# A two-helix minibinder for dTDP-4-dehydrorhamnose 3,5-epimerase

The target is bacterial dTDP-4-dehydrorhamnose 3,5-epimerase, an enzyme of rhamnose biosynthesis. All structures and changes in binding described here are predicted rather than measured.

Target sequence: MNIIPLAIEGVLLLQNFMAEDERGFFVKTFHESLFKNNGLQSHFKESYYSMSKKNIIRGMHFQLPPHEHEKLVYVTNGEILDVVVDIRKGSLTYGHYVTATLKEKSDSIYIPKGCAHGFLTISDSATVVYNVSSVYEPTADAGIRWDSFGFDWLGVKKTIISKRDQGFLSFSEFKSPF

Starting binder: MIRQIRKLLKDFRKSVRQWFRQLKRKLKYAEDGKNVKKVLKQARKQMKLIIAYFGRKLRKILQ

Folding the sequences together gives this model.
């Protein structure tokens, strides 16, 4: 596993081990000792996945303390533009974002506590898998509005935003709990 | 000190290579000149963030 720091402290692109032959391919997305030995979260408590159609935007999501969590995010089919915003008030990169394109057979993004996460589906569809270090807590579910922190989402003109995601505060109105 | 600087330079090189790879992928999805300009503007902004991030790390090592 090769670790590439992105320009927000603790946000990492992880280049996974991948093997491919005439039968198909294998990708190792998590290994406890490898994560532990690199100072990464090695005890994920919940996993889930979603399918999203082309041009769908989801985000920007986090859970409130004390239910905050790290996320390991990767794609098993298709391609997404993954976006992470630093919402840690003491950070020198507070309110800044980094992006990474994720596709099948490729990299994962590791997201520390105190960041908001979202993505744009670039391919016709994408299946996005999450491993999180604390379970879903409905009263802690939170976010910032997807279009409120200076990212233009590759100029996508038509998208569908859920009522949940539309209801988040703009970043400028947002009071971070981190 | 020299070990920390070598590690930092290695990580900086990786981040710059990743920036180029991501830019190439984003340009593949740009459909017109307006979108190309937006992608390039964002890429410049992200490179400034990378340079600032590694600059801060270097200053901490040299203190």
């Amino acid at each position: 596993m090769n670790i590439i720091p992105l320009a927000i402290e603790g946000v990492l692109l992880l280049q996974n081990f991948m093997a491919e032959d005439e039968r198909g391919f294998f990708v190792k997305t998590f290994h406890e000792s490898l994560f532990k030995n690199n100072g990464l979260q090695s005890h994920f408590k919940e996993s889930y996945y979603s399918m999203s159609k082309k041009n769908i935007i989801r985000g920007m999501h986090f859970q409130l303390p004390p239910h905050e969590h790290e996320k390991l995010v990767y794609v098993t089919n298709g391609e997404i533009l993954d976006v992470v915003v630093d919402i840690r008030k003491g950070s020198l990169t507070y309110g800044h974002y980094v992006t990474a394109t994720l596709k099948e057979k490729s990299d994962s993004i590791y997201i520390p506590k105190g960041c908001a996460h979202g993505f744009l589906t670039i391919s016709d569809s994408a299946t996005v898998v999450y491993n999180v270090s604390s379970v879903y807590e409905p009263t802690a579910d939170a976010g910032i509005r997807w279009d409120s922190f200076g990212f233009d989402w590759l100029g996508v003109k038509k998208t569908i935003i859920s009522k949940r995601d539309q209801g988040f505060l703009s970043f400028s109105e947002f009071k971070s709990p981190f | 000190m020299i070990r920390q600087i070598r590690k930092l330079l290695k990580d900086f090189r990786k981040s710059v290579r990743q920036w180029f790879r991501q830019l190439k992928r984003k340009l593949k999805y740009a459909e017109d000149g307006k979108n190309v300009k937006k992608v390039l503007k964002q890429a410049r902004k992200q490179m400034k963030l990378i340079i600032a991030y590694f600059g801060r790390k270097l200053r901490k090592i040299l203190q």

The 63-residue binder lays two helices across strands and loops of the enzyme. Helix 1 runs from target Asn2, Ile4 and Pro5, past Thr101, to Glu79 and Ile122. Helix 2 returns by way of target Asp152, Tyr97 and His96 to Ala7 and Glu9. Each candidate is compared with the current lead, initially this design.

## K14Y

Think of K14Y as a predicted downgrade to binding. Binder Lys14 hydrogen-bonds to target Asn2 and rests against Ile4. Tyrosine keeps target Ile4 and reaches Leu13, but gives up Asn2, while binder Ser15 loses its bond to the target Pro5 backbone. New contacts elsewhere apparently fail to compensate.

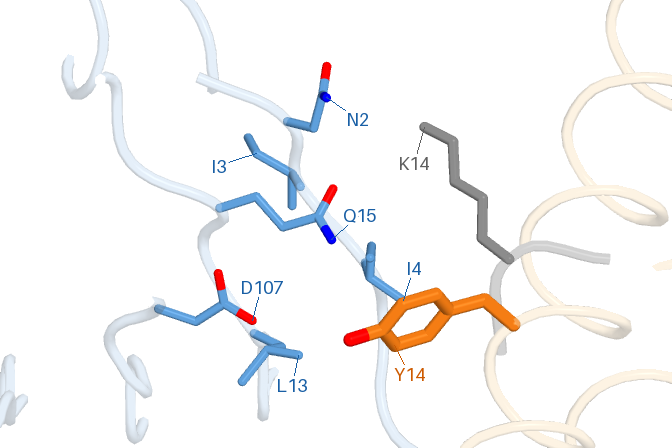
K14Y near target Asn2, Ile4 and Leu13, with the old side chain gray, the new one orange and target residues blue. Dashes in these pictures mark polar contacts in a single prediction; some don't hold up in repeat predictions, and the text doesn't count them.

## Q42I

The way I read the prediction, Q42I is a large loss for binding. Binder Gln42 only grazes target Tyr97 and the Gly150 to Asp152 loop. Isoleucine instead meets target His96, with the binder in a different pose, suggesting that even a lightly engaged position can influence docking.

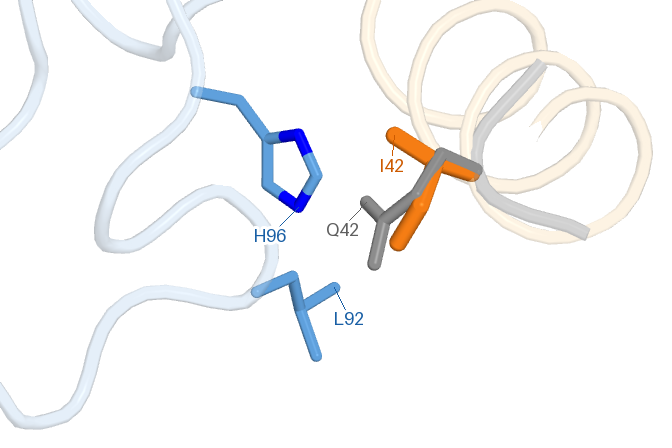
Q42I near target Leu92 and His96, with the old binder laid onto the new pose.

## Y29V

As for Y29V, the binder is predicted to end up binding far worse. Binder Tyr29 hydrogen-bonds to target Glu79 and lies against Ile122. With valine, no reliable docking emerges, perhaps because the short side chain cannot span the gap.

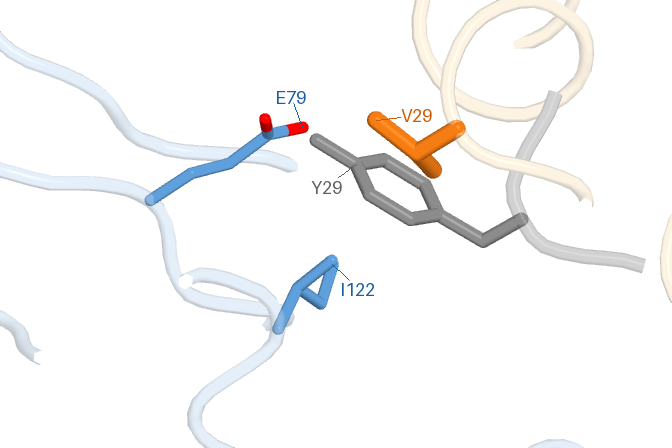
Y29V with target Glu79 and Ile122.

## Q42V

For Q42V, the model expects binding to fall steeply. Like isoleucine, valine trades glutamine's glancing contacts for target His96 in an altered pose. Nonpolar, beta-branched side chains appear ill suited to this position.

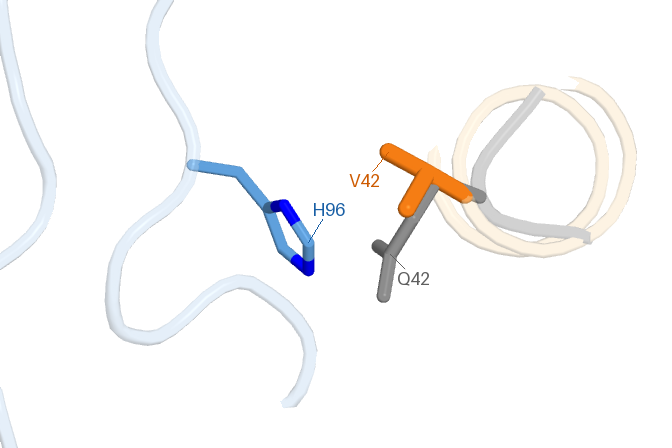
Q42V beside target His96, with the old binder superimposed on the new pose.

## Q46Y

Should Q46Y be adopted, the target is expected to be held far more weakly. Binder Gln46 touches target Tyr97 and hydrogen-bonds to its backbone. Tyrosine bonds to the target Leu6 backbone instead and contacts Leu6 and Val98. The two backbone bonds seem not to be interchangeable, though the ring's bulk may also matter.

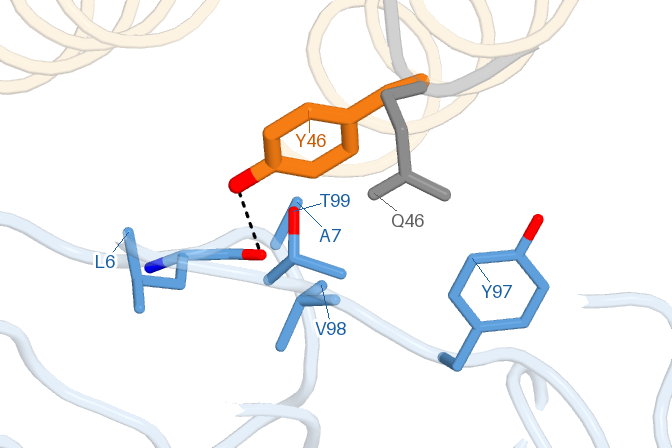
Q46Y among target Leu6, Tyr97 and Val98.

## Y53W

The Y53W change seems to hurt predicted binding badly. Binder Tyr53 lies over target Ala7 and Glu9, whereas the tryptophan candidate has no dependable placement. The larger ring may not fit against this loop.

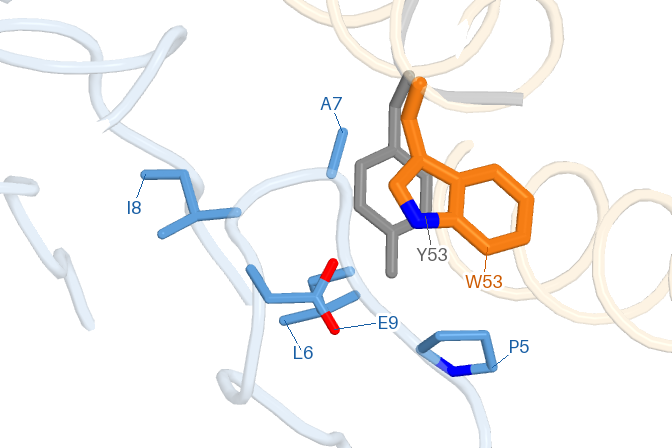
Y53W laid onto the earlier pose, near target Ala7 and Glu9.

## Y29F

Think of Y29F as neutral for predicted binding. Removing the hydroxyl costs the bond to target Glu79, but the ring keeps Ile122 and adds Leu154. Set beside valine, this suggests that nonpolar reach matters more than the hydrogen bond. The current lead keeps tyrosine.

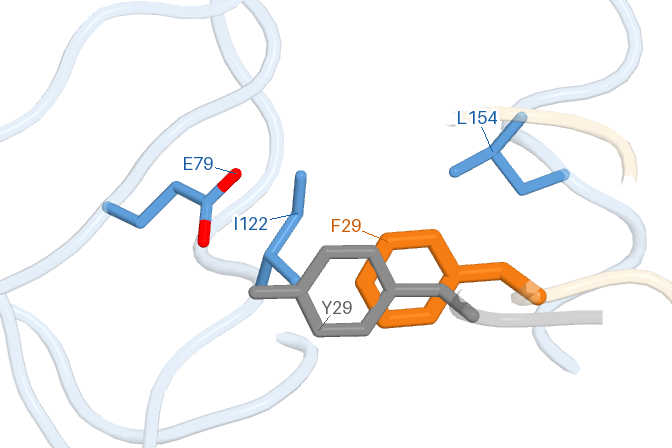
Y29F with target Glu79, Ile122 and Leu154.

## Q18I, R21W, Q22N and Y53I

As I see it, these replacements are a heavy loss for predicted binding. In the current lead, binder Gln18 contacts target Ile4 and Leu13, binder Arg21 skims target Gln15, binder Gln22 bonds to target Thr101, and binder Tyr53 covers target Ala7 and Glu9. The candidate cannot be placed with confidence, and no single replacement can be blamed.

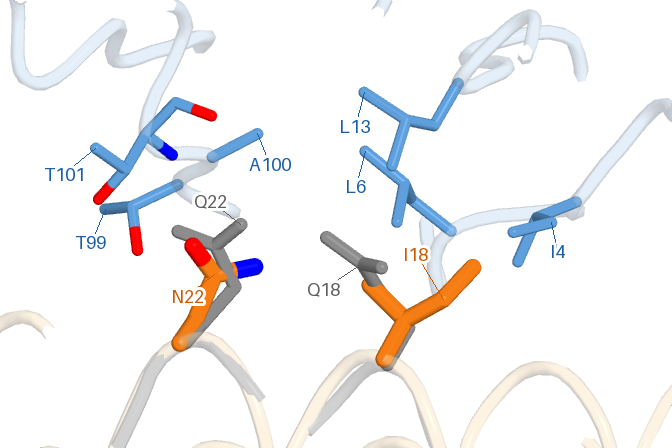
Q22N and Q18I laid onto the earlier pose, near target Ile4, Leu13 and Thr101.

## D11M, K26R, V39A and L49K

With these replacements, the binder ends up with far worse computed binding. Originally, binder Asp11 meets target Pro5, binder Lys26 bonds to target Thr99, binder Val39 brushes target Leu154, and binder Leu49 rests on target His96. No trustworthy complex emerges afterward, so the contacts cannot identify the cause.

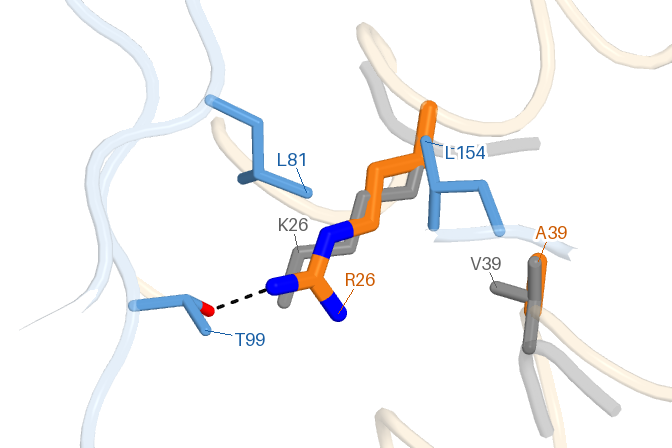
K26R and V39A with target Leu81, Thr99 and Leu154.

## K57T

For K57T, binding is expected to fall. Binder Lys57 forms a salt bridge with target Glu9, while the short, uncharged threonine makes no lasting contact. The missing charge pair is the likely cost.

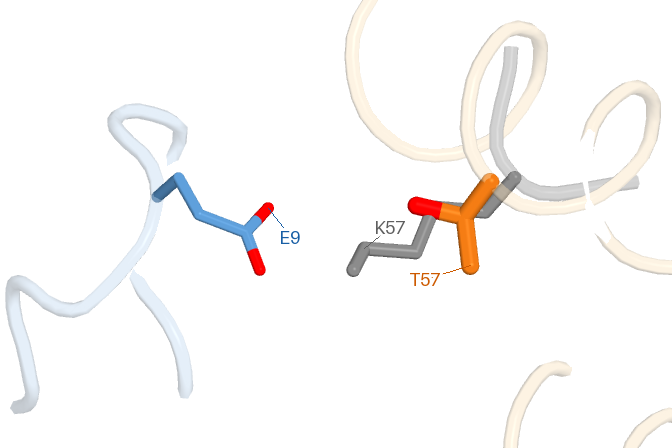
K57T opposite target Glu9.

## Q22S

Should Q22S be adopted, the target is predicted to be held more tightly. Binder Gln22 hydrogen-bonds to both the backbone and side chain of target Thr101, which serine scarcely reaches. However, binder Lys26 gains target Leu81, and binder Tyr29 gains target Leu120 and a hydrogen bond to Asn55. The smaller residue may let its neighbors settle differently. This candidate becomes the current lead.

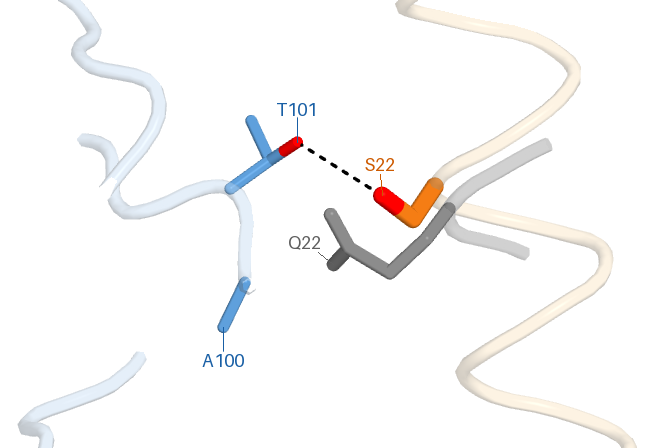
Q22S beside target Ala100 and Thr101.

## S15A, K26D, N35S and Q42D

Together, these changes seem to do little to predicted binding. Binder positions 15, 26 and 42 lose hydrogen bonds to target Pro5, Thr99 and Tyr97, respectively, and position 35 leaves target Gly155. Binder Arg25 shifts from target Glu79 to Leu81 and Thr101. Gains and losses may cancel, and the set is not carried forward.

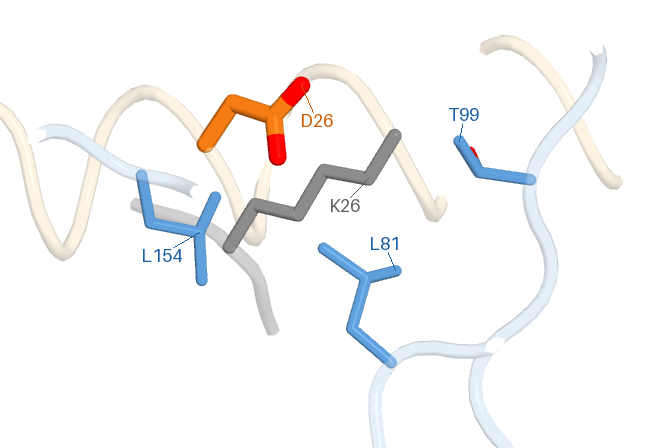
K26D with target Leu81, Thr99 and Leu154.

## R25N

Think of R25N as a severe downgrade to modelled binding. In the current lead, binder Arg25 forms a salt bridge with target Glu79 and leans on Ile122. Asparagine has neither the charge nor the length, which may explain why no convincing pose is found.

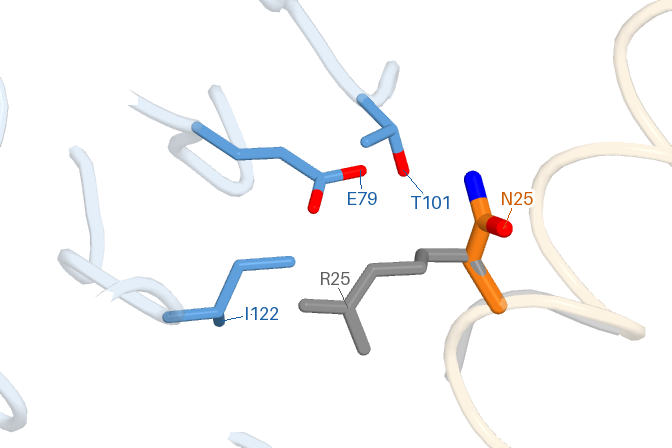
R25N laid onto the earlier pose, near target Glu79, Thr101 and Ile122.

## Q42D

The way I see it, Q42D alone is a predicted gain for binding. Binder Gln42 hydrogen-bonds to target Tyr97 in the current lead, and aspartate keeps that partner while adding contact with target Phe151. A compact polar group seems to suit the spot where isoleucine and valine fare poorly. Q42D joins Q22S in the current lead.

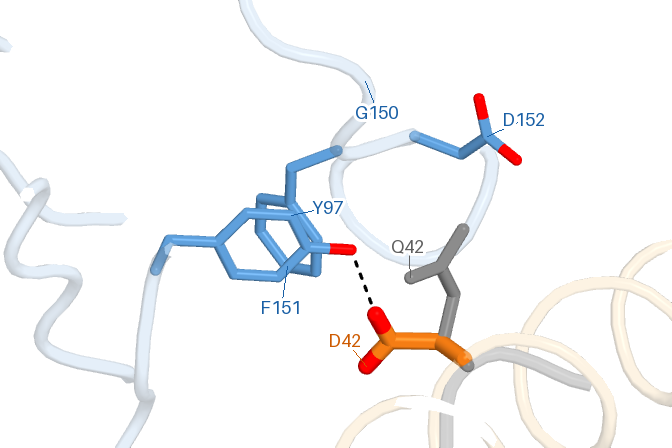
Q42D among target Tyr97, Gly150, Phe151 and Asp152.

## K14R, S15V, K34E and N35R

As for this combination, the binder is expected to bind far worse. Binder positions 14, 15 and 35 lose hydrogen bonds to target Asn2 and the backbones of Pro5 and Gly155, and position 34 loses its faint contact with target Lys157. Binder Lys26 also releases target Leu81 and Thr99. A new salt bridge from binder Arg35 to target Asp152 appears insufficient to offset the combined losses.

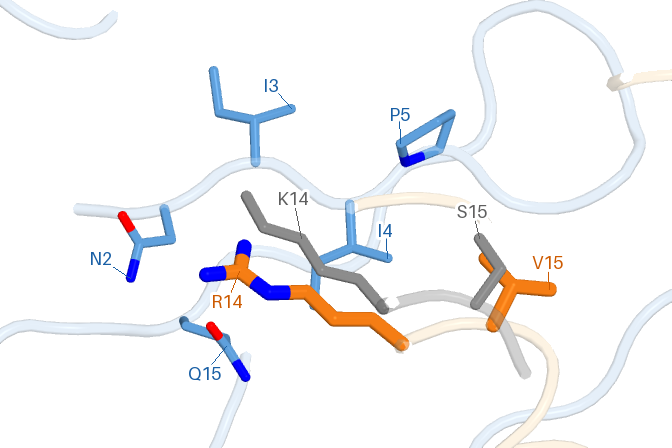
K14R and S15V near target Asn2, Ile4 and Pro5.

## S22Q, K26D, N35G and K38I

For this set, the model expects binding to rise. Restored binder Gln22 again bonds to target Thr101, and binder Ile38 lies against target Leu154, where lysine met Asp152. Binder Asp26 keeps target Leu154 but loses Leu81 and Thr99, and binder Gly35 gives up the bond to target Gly155.

Nearby, binder Tyr29 exchanges its bond to target Asn55 for bonds to Glu79 and Thr101, while binder Arg25 loses its salt bridge. Nonpolar cover for target Leu154 and the rearranged hydrogen bonds may both contribute, but the credit belongs to the group. All four enter the current lead.

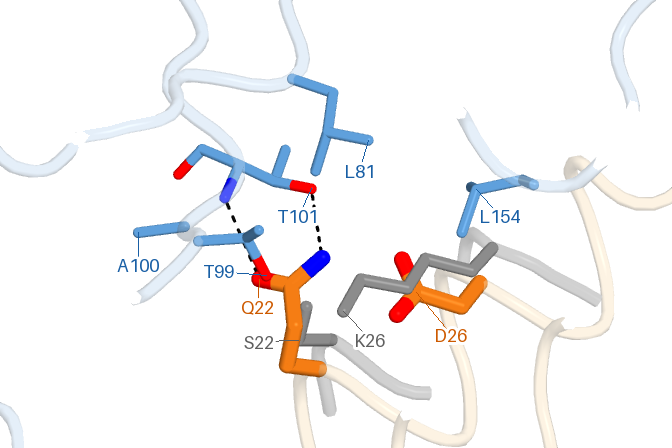
S22Q and K26D with target Thr99, Thr101 and Leu154.

## R25L

Should R25L be adopted, the target is expected to be held about equally tightly. Binder Arg25 now rests on target Thr101, close to the like charge of Lys103. Leucine keeps the contact and removes the charge without clear benefit, suggesting that side-chain bulk suffices in this setting. Arginine stays.

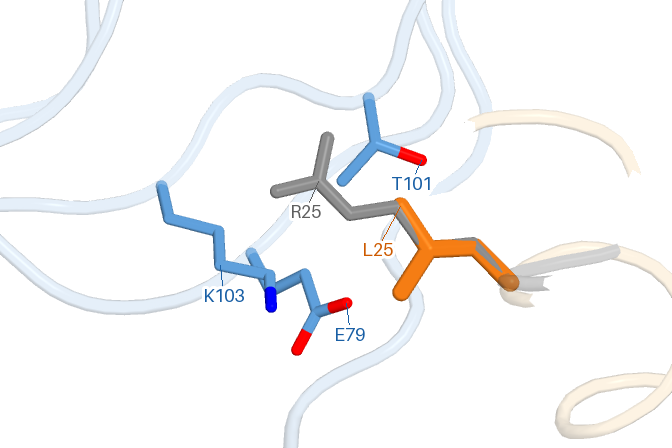
R25L near target Glu79, Thr101 and Lys103.

## Y29I

The Y29I change seems to leave predicted binding about level. Isoleucine retains target Ile122 and Leu154 without the bonds to Glu79 and Thr101, and binder Glu31 loses contact with target Val156. The contrast with valine could reflect either the extra carbon or the changed surroundings. Tyrosine stays.

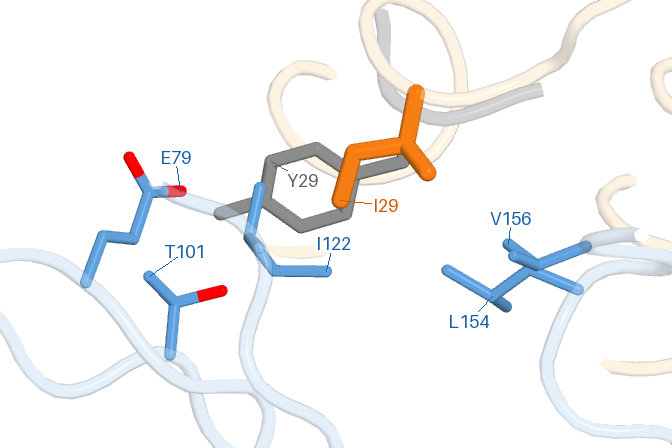
Y29I with target Glu79, Thr101, Ile122 and Leu154.

## The design with K26D, N35G, K38I and Q42D

The best design overall carries these four replacements, with position 22 back at glutamine. It is predicted to bind far better than the start, and its interface is modelled with confidence.

Final binder: MIRQIRKLLKDFRKSVRQWFRQLKRDLKYAEDGKGVKIVLKDARKQMKLIIAYFGRKLRKILQ

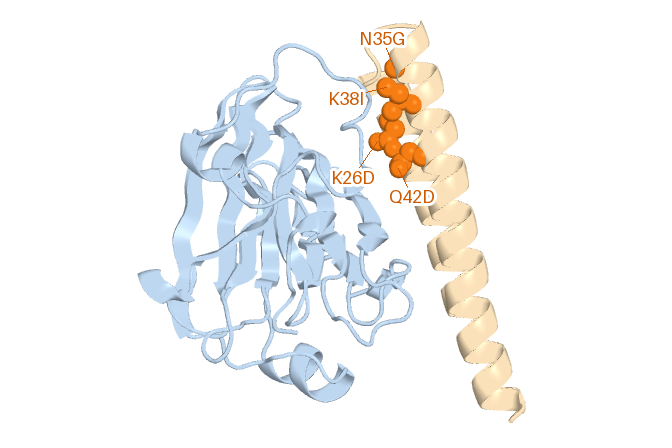
The whole final complex, with the target pale blue, the binder pale orange and side chains that differ from the start as orange spheres.

## What the target asks of a binder

Along helix 1, the predictions favor keeping binder Lys14 and Ser15, which hydrogen-bond to the target's first strand. Position 29 prefers a substantial hydrophobic side chain against target Ile122 and Leu154, with the hydroxyl optional. Position 22 accepts serine or glutamine, and position 25 accepts arginine or, where it makes no salt bridge, leucine.

Along helix 2, they favor aspartate at 42 and glutamine at 46 for hydrogen bonds to target Tyr97, tyrosine at 53 over target Ala7, and lysine at 57 opposite target Glu9. Binder Asp26, Ile38 and Val39 gather around target Leu154 in the best design, though their separate contributions are unknown.

The predictions disfavor isoleucine or valine at binder position 42, tyrosine at 14 or 46, and tryptophan at 53. They also argue against shortening side chains that reach across the interface, as with asparagine at 25, valine at 29 and threonine at 57.